# An antibody Fv against a Bacillus ArsR family regulator

The target was an ArsR family transcriptional regulator from Bacillus: MLNDNVIKFKALADETRLKILYEISQNNRLCVSDLQEIFKMPQSKMSYHLKLLLSSKIITKHNQAQWSFYEVNHEEIKKLVSPAVYEMLIKRAVESK

The starting Fv, numbered sequentially along each chain, was: VH: QVQLQESGPGLVKPSETLSLTCTVSGFPVGKSFWHWVRQAPGKGLEWLGWIYGEKQIMYNTPFTSRLTISVDTSKNQFSLKLSSVTAADTAVYYCARRKELALQHWGQGTLVTVSS VL: EIVLTQSPDFQSVTPKEKVTITCRASQSLNRSLHWYQQKPDQSPKLLIKHATELASGIPSRFSGSGSGTDFTLTINSLEAEDAATYYCQQYHGGRTTFGQGTKLEIK

Modelled complex:
């Protein structure tokens, strides 16, 4: 239990991963190629971040043919953080700079 | 400035294969999501499918058995083949580039008529 | 499949008026909804991306709102050149569909 929560907090403790989480939440499901284009990021870097979010169960993976699509595991986040923090993570506008 | 231009025969006989090519300038064809969309006369827009790179493809469900989308990186083109056409496939066919989940660049469209 | 239902199908409008067009999704899209304008004999043109973001080069009289299942395209102070058909478009799970279209004519 404590180790599981440490993994989840470590997954959320990164500005890039918070931005990835927000983009997935706002677009329901995204594949790696969608995220690479949005963030202008190589596949290896994107896959690294997605692996951390996935292993922590903050996101879930849905396979369709040769494609993997990711979506936010809202219930896991709601168990981990207060409603105020949840709104900040999922609903806040993220400035693109 | 990304520009797209459709080309191909304007008339196709029933039961034959409709074949179109989209020529892309200003961006590498292997590095974006490329869509085919059609519009029957007087009707709305109908999405056919997209390709990313050379082999990552999504087809709209009604077309999975008849539609092939492919890329030719040496010519910076992508193509559509729709087999076993009928009069219901008469439409203006558009190629389009998806950027940030929206279809931001469109070709001018080409009318394909399916008639004997 | 996600179905997008636009309303109205057709609207006759007076220049300078405020016009609203709605798009309702059969499932939640959050902000994954885009708007296009298509003038007669022309290709569609992107107006609004991600429900609320004005596309490059689009006049500020156009705006989008909504999230989830209910979305609105608004044209403040309609111009004659805004006579066109408007389509909403969604992206979900690698698949996309369009609404049936809303035709605006100028009185």
């Amino acid at each position: 239990m404590l180790n599981d929560n440490v993994i989840k907090f470590k997954a959320l403790a990164d500005e890039t991963r918070l931005k990835i989480l927000y983009e997935i939440s706002q677009n329901n499901r995204l594949c790696v190629s969608d995220l690479q284009e949005i963030f202008k990021m190589p596949q290896s870097k994107m896959s690294y971040h997605l692996k951390l979010l996935l292993s922590s169960k903050i996101i879930t993976k849905h396979n369709q043919a040769q494609w993997s699509f990711y979506e936010v595991n809202h219930e896991e986040i709601k168990k981990l953080v207060s409603p105020a923090v949840y709104e900040m993570l999922i609903k806040r506008a993220v400035e693109s700079k | 400035q990304v520009q797209l231009q459709e080309s191909g025969p304007g008339l196709v006989k029933p039961s034959e294969t409709l074949s179109l090519t989209c020529t892309v300038s200003g961006f590498p064809v292997g590095k974006s999501f490329w869509h085919w969309v059609r519009q029957a006369p007087g009707k709305g827009l109908e999405w056919l499918g997209w390709i990313y790179g050379e082999k990552q493809i999504m087809y709209n469900t009604p077309f999975t058995s008849r539609l092939t989308i492919s890329v030719d990186t040496s010519k910076n083109q992508f193509s559509l083949k729709l087999s076993s056409v009928t009069a219901a496939d008469t439409a203006v066919y558009y190629c389009a580039r998806r950027k940030e989940l929206a279809l931001q660049h469109w070709g001018q469209g080409t009318l394909v008529t399916v008639s004997s | 499949e996600i179905v997008l239902t636009q309303s109205p199908d057709f609207q006759s409008v007076t220049p300078k008026e405020k016009v609203t067009i709605t798009c309702r999704a059969s499932q939640s899209l959050n902000r994954s909804l885009h708007w296009y304008q298509q003038k007669p004999d022309q290709s569609p043109k992107l107006l609004i991306k991600h429900a609320t973001e004005l596309a490059s080069g689009i006049p500020s009289r156009f705006s989008g709102s909504g999230s989830g299942t209910d979305f609105t395209l608004t044209i403040n102070s309609l111009e004659a050149e805004d006579a066109a058909t408007y389509y909403c478009q969604q992206y979900h799970g690698g698949r996309t569909t369009f609404g049936q279209g809303t035709k605006l004519e100028i009185k």

All structures and binding outcomes described here were predicted by a model, and none was measured.

## Around target Ser33, Asp34 and Gln64

The first step combined heavy Y52L and R98E. Heavy Tyr52 had rested against target Ser33, and heavy Arg98 had formed a salt bridge with target Asp34. The pair was computed to be unfavorable, so the starting design remained the incumbent, the best so far. No reliable pose emerged, but a glutamate facing an aspartate would plausibly turn attraction into repulsion.

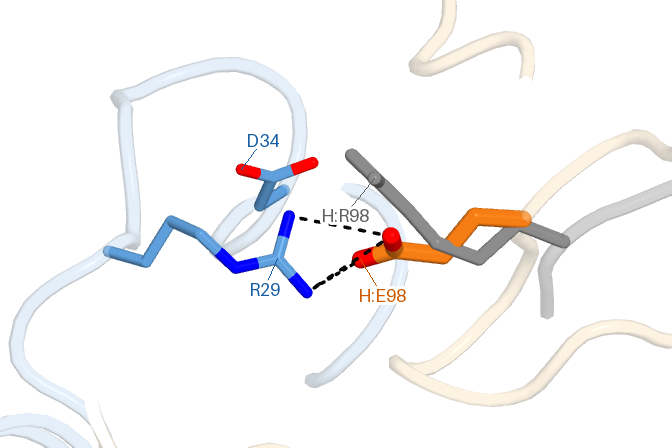
Heavy R98E is shown near target Arg29 and Asp34, with the old side chain gray, the new one orange and target residues blue. Throughout, dashed lines are the polar contacts of just the one model drawn; the text goes by what most predictions agree on, which may be fewer bonds.

Heavy R98K kept the positive charge opposite target Asp34, while light S32T altered a serine that grazed target Gln26 and Asn27. By the model, this variant was less likely to bind, and its placement was uncertain. Lysine may have lacked arginine's reach and hydrogen-bonding geometry, although the threonine could also have been responsible.

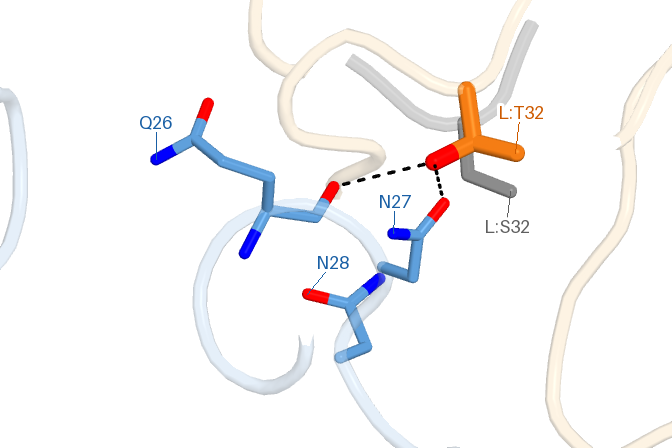
Light S32T is shown with target Gln26, Asn27 and Asn28.

Next came light G93V and R95T. The glycine had only skimmed target Arg29, Gln64 and Phe69, and the arginine had brushed Gln64. Predicted binding was essentially unchanged, and the incumbent stayed. The valine settled against target Arg29 and Phe69, while the threonine found no lasting partner.

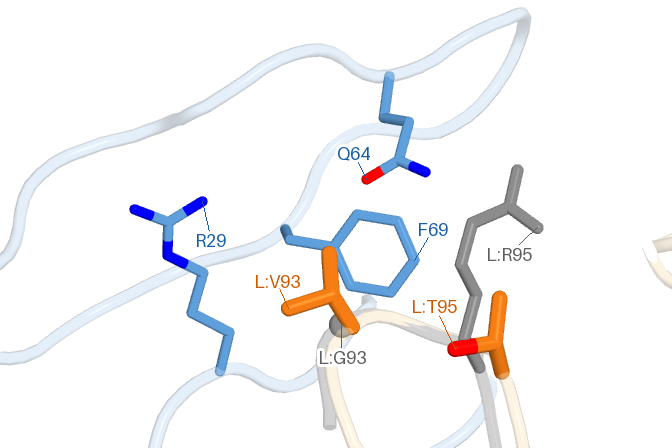
Light G93V and R95T appear beside target Arg29, Gln64 and Phe69.

Heavy Q56H replaced a glutamine that hydrogen-bonded to target Ser33 and lay against Trp67, and light R95N replaced the arginine near target Gln64. The step was computed to be unfavorable and gave no dependable structure. Since light Arg95 had just been exchanged without evident cost, losing the glutamine seemed the likelier cause.

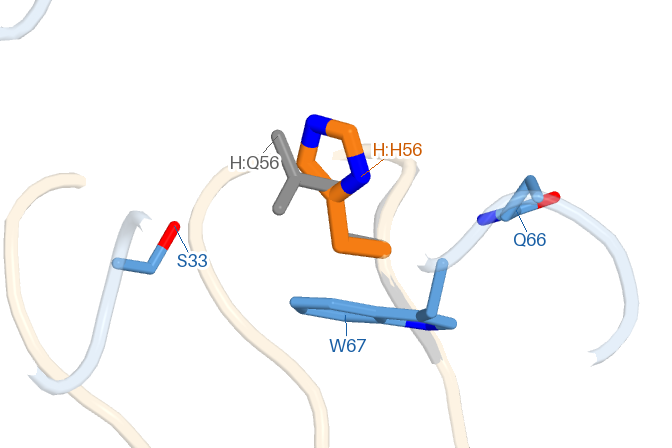
Heavy Q56H, laid onto the earlier design's pose, is shown with target Ser33, Gln66 and Trp67.

The same glutamine was changed by heavy Q56D, together with light N30L. Light Asn30 had touched target Gln26 and hydrogen-bonded to target Asn28 and the Ser25 backbone. The model judged binding less likely and could not place the variant with confidence. A leucine side chain cannot make those hydrogen bonds, but either mutation might have caused the decline.

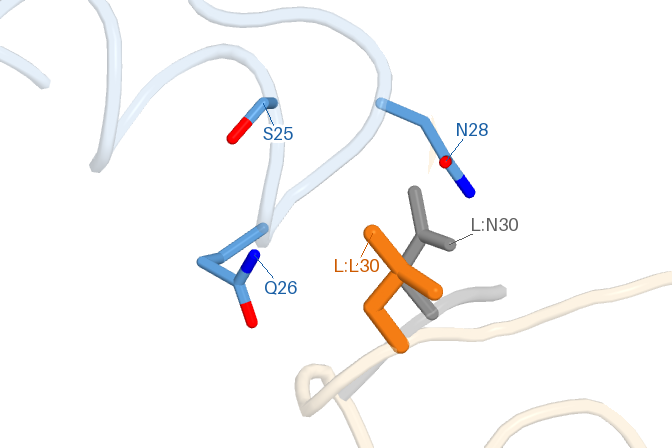
Light N30L is drawn with target Ser25, Gln26 and Asn28.

## Heavy CDR3 and the helix bearing target Glu37

Heavy R98N and E100K changed both the partner of target Asp34 and a glutamate in marginal contact with target Glu37 and Lys40. The combination was computed to be unfavorable, with no trustworthy pose. A positive charge two positions along apparently could not stand in for the salt bridge.

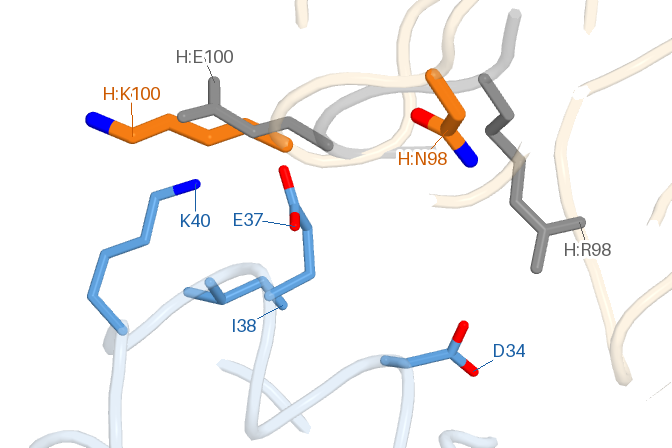
Heavy R98N and E100K appear with target Asp34, Glu37, Ile38 and Lys40.

Heavy E100L then changed that loosely engaged glutamate alone. This design was more likely to bind, by the model, and became the incumbent. Heavy Leu100 made a backbone hydrogen bond to target Glu37 and nestled against both Glu37 and Ile38. The gain probably came from closer contact, from removing a negative charge beside an acidic residue, or from both.

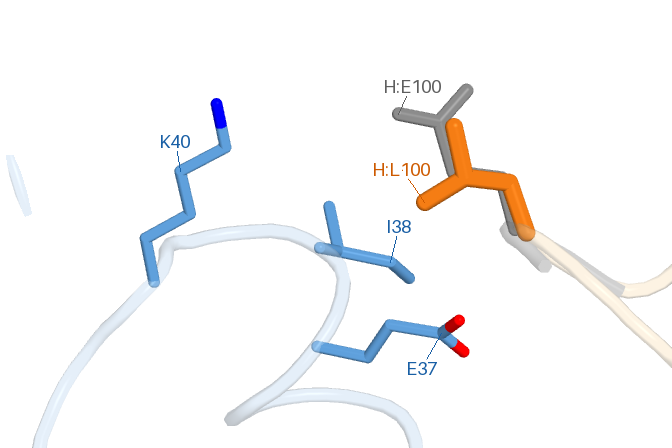
Heavy E100L is shown with target Glu37, Ile38 and Lys40.

## The target's Gln64–Phe69 segment and helical surfaces

Heavy I57T was paired with light R95F. The isoleucine had made a backbone hydrogen bond to target Trp67, whereas the arginine scarcely reached target Gln64. The pair was computed to be favorable, and both mutations were carried forward. Heavy Thr57 kept the backbone bond and added a hydrogen bond to target Gln66. Light Phe95 and heavy Met58 both closed against target Gln64, although heavy Gln56 lost its bond to target Ser33. Fuller coverage of this segment probably helped, but neither mutation could be credited separately.

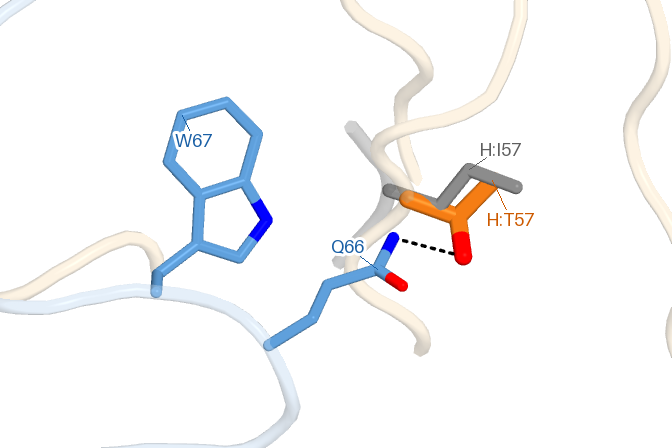
Heavy I57T is drawn beside target Gln66 and Trp67.

Heavy L100R replaced the leucine lying on target Glu37 and Ile38, and light L29H replaced one with a backbone hydrogen bond to target Asn28. By the model, binding became far less likely. The arginine hardly engaged either partner, and the histidine leaned on target Asn28 without the bond. Heavy Phe33 gained contact with target Asp34, but light Asn30 lost its bond to target Asn28, and light Arg31 lost both its salt bridge to target Glu23 and its packing against Gln26. The damage thus seemed to extend along light CDR1.

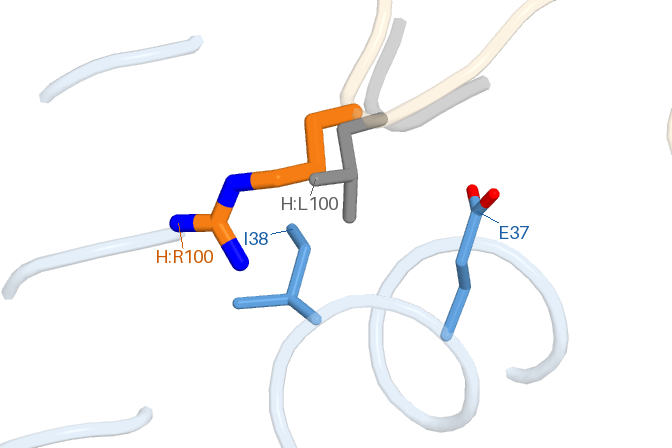
Heavy L100R is shown with target Glu37 and Ile38.

The single mutation heavy M58N altered a methionine that spanned target Gln64, Trp67 and Phe69. It was computed to be unfavorable. The asparagine retained only a faint contact with Trp67, and heavy Lys55 lost its backbone hydrogen bond to target Gln66. A short polar side chain presumably could not cover this largely aromatic patch as flexible, nonpolar methionine had.

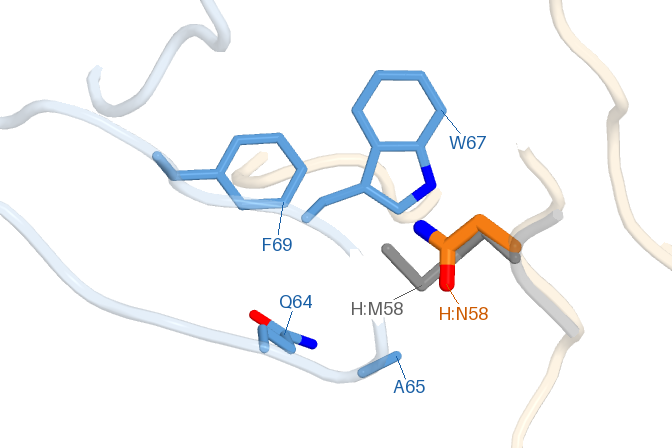
Heavy M58N appears with target Gln64, Ala65, Trp67 and Phe69.

Another step joined heavy L100N, at the leucine against target Glu37 and Ile38, to light Y91A, at a tyrosine hydrogen-bonded to target Asp34. The model rated the variant much less likely to bind. Heavy Asn100 kept the backbone bond but not the packing, light Ala91 merely grazed target Asn27, and light Phe95 came away from target Gln64. Weakening both chains' contacts at once may explain the size of the drop.

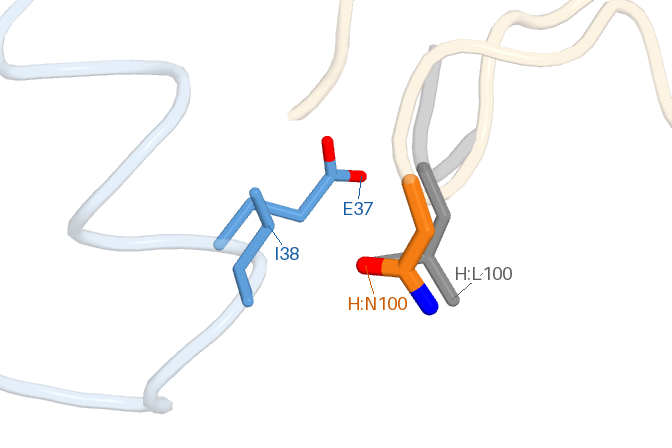
Heavy L100N is drawn with target Glu37 and Ile38.

## The target's Asn28–Arg29 loop and the adjoining helix

Light S28N and H92Y both changed neighbors of target Asn28, which the serine had brushed and the histidine had pressed against. The step was computed to be favorable and supplied the new incumbent. Light Asn28 remained peripheral, whereas light Tyr92 covered both target Asn28 and Arg29. The larger ring offered a plausible explanation, though the two mutations were not tried separately.

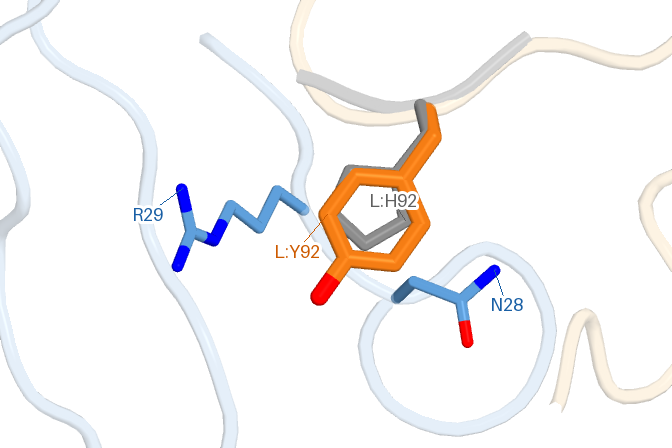
Light H92Y is shown beside target Asn28 and Arg29.

Heavy Y52Q and L100T followed. The tyrosine by then lay against target Ser33 and Trp67, and the leucine still met target Glu37 and Ile38. By the model, the variant was about as likely to bind as the incumbent, which was retained. Heavy Gln52 kept the Trp67 contact, and heavy Thr100 kept both the backbone bond and the packing at Glu37. The lost contacts with Ser33 and Ile38 therefore appeared dispensable in this combination.

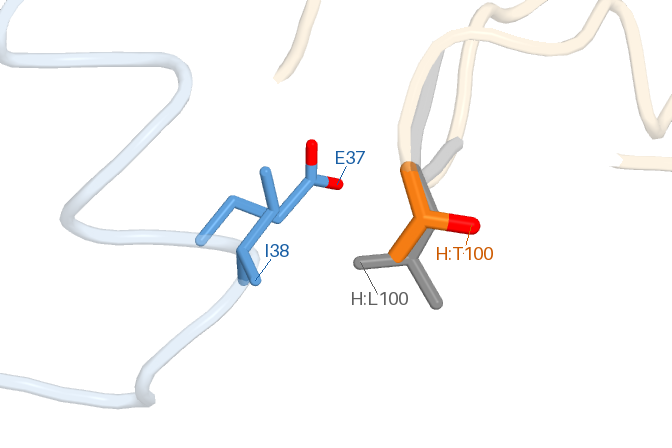
Heavy L100T appears with target Glu37 and Ile38.

Light Y92F removed the hydroxyl from the ring covering target Asn28 and Arg29. The mutation was computed to be roughly neutral and was not adopted. Phenylalanine preserved both contacts, suggesting that the hydroxyl contributed little.

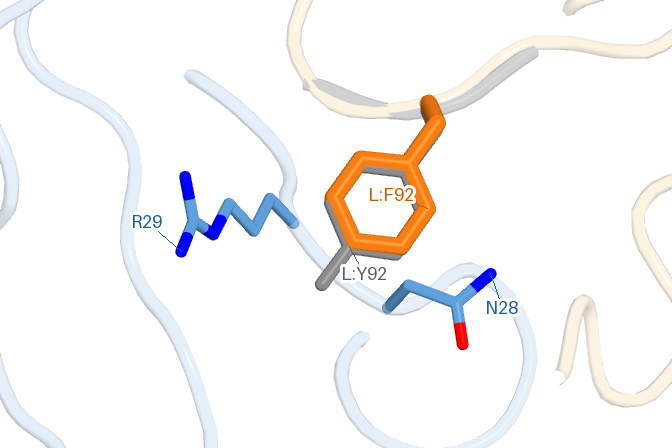
Light Y92F is drawn with target Asn28 and Arg29.

Light Y92Q exchanged the same ring for a flexible amide. The model found this design less likely to bind. The glutamine touched and hydrogen-bonded to target Asn28 but no longer lay against Arg29, and a backbone bond to target Asn28 passed from light Leu29 to light Asn28. The added hydrogen bond apparently did not make up for the missing aromatic surface.

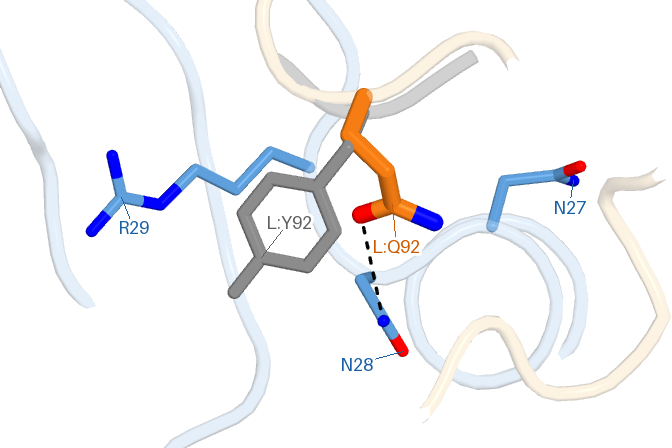
Light Y92Q is shown with target Asn27, Asn28 and Arg29.

## The interface as a whole

The best design carried heavy I57T and E100L with light S28N, H92Y and R95F. By the model, it was far more likely to bind than the starting Fv, and its interface was predicted with confidence.

Its sequence was: VH: QVQLQESGPGLVKPSETLSLTCTVSGFPVGKSFWHWVRQAPGKGLEWLGWIYGEKQTMYNTPFTSRLTISVDTSKNQFSLKLSSVTAADTAVYYCARRKLLALQHWGQGTLVTVSS VL: EIVLTQSPDFQSVTPKEKVTITCRASQNLNRSLHWYQQKPDQSPKLLIKHATELASGIPSRFSGSGSGTDFTLTINSLEAEDAATYYCQQYYGGFTTFGQGTKLEIK

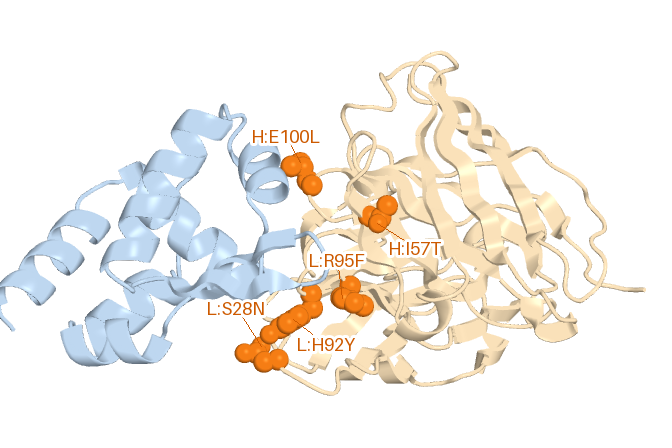
The final complex is shown with the target pale blue, the binder pale orange and the side chains that differ from the start as orange spheres.

At target Asp34, the predictions favored a salt bridge from heavy Arg98 and a hydrogen bond from light Tyr91, although neither residue was mutated alone. Beside target Glu37, they favored an uncharged side chain able to pack at heavy position 100, with leucine adopted and threonine tolerated. The target's Gln64–Phe69 segment suited a long nonpolar residue at heavy position 58, supported by the pairing of polar heavy Thr57 and aromatic light Phe95. The target's Asn28–Arg29 loop suited tyrosine or phenylalanine at light position 92, alongside the polar contacts of light Leu29, Asn30 and Arg31.

The clearest choices to avoid, by the model, were glutamate at heavy position 100 and amides in place of heavy Met58 or light Tyr92. Paired mutations also argued, less directly, against a positive charge or asparagine at heavy position 100, and against replacing heavy Gln56, light Leu29 or light Asn30.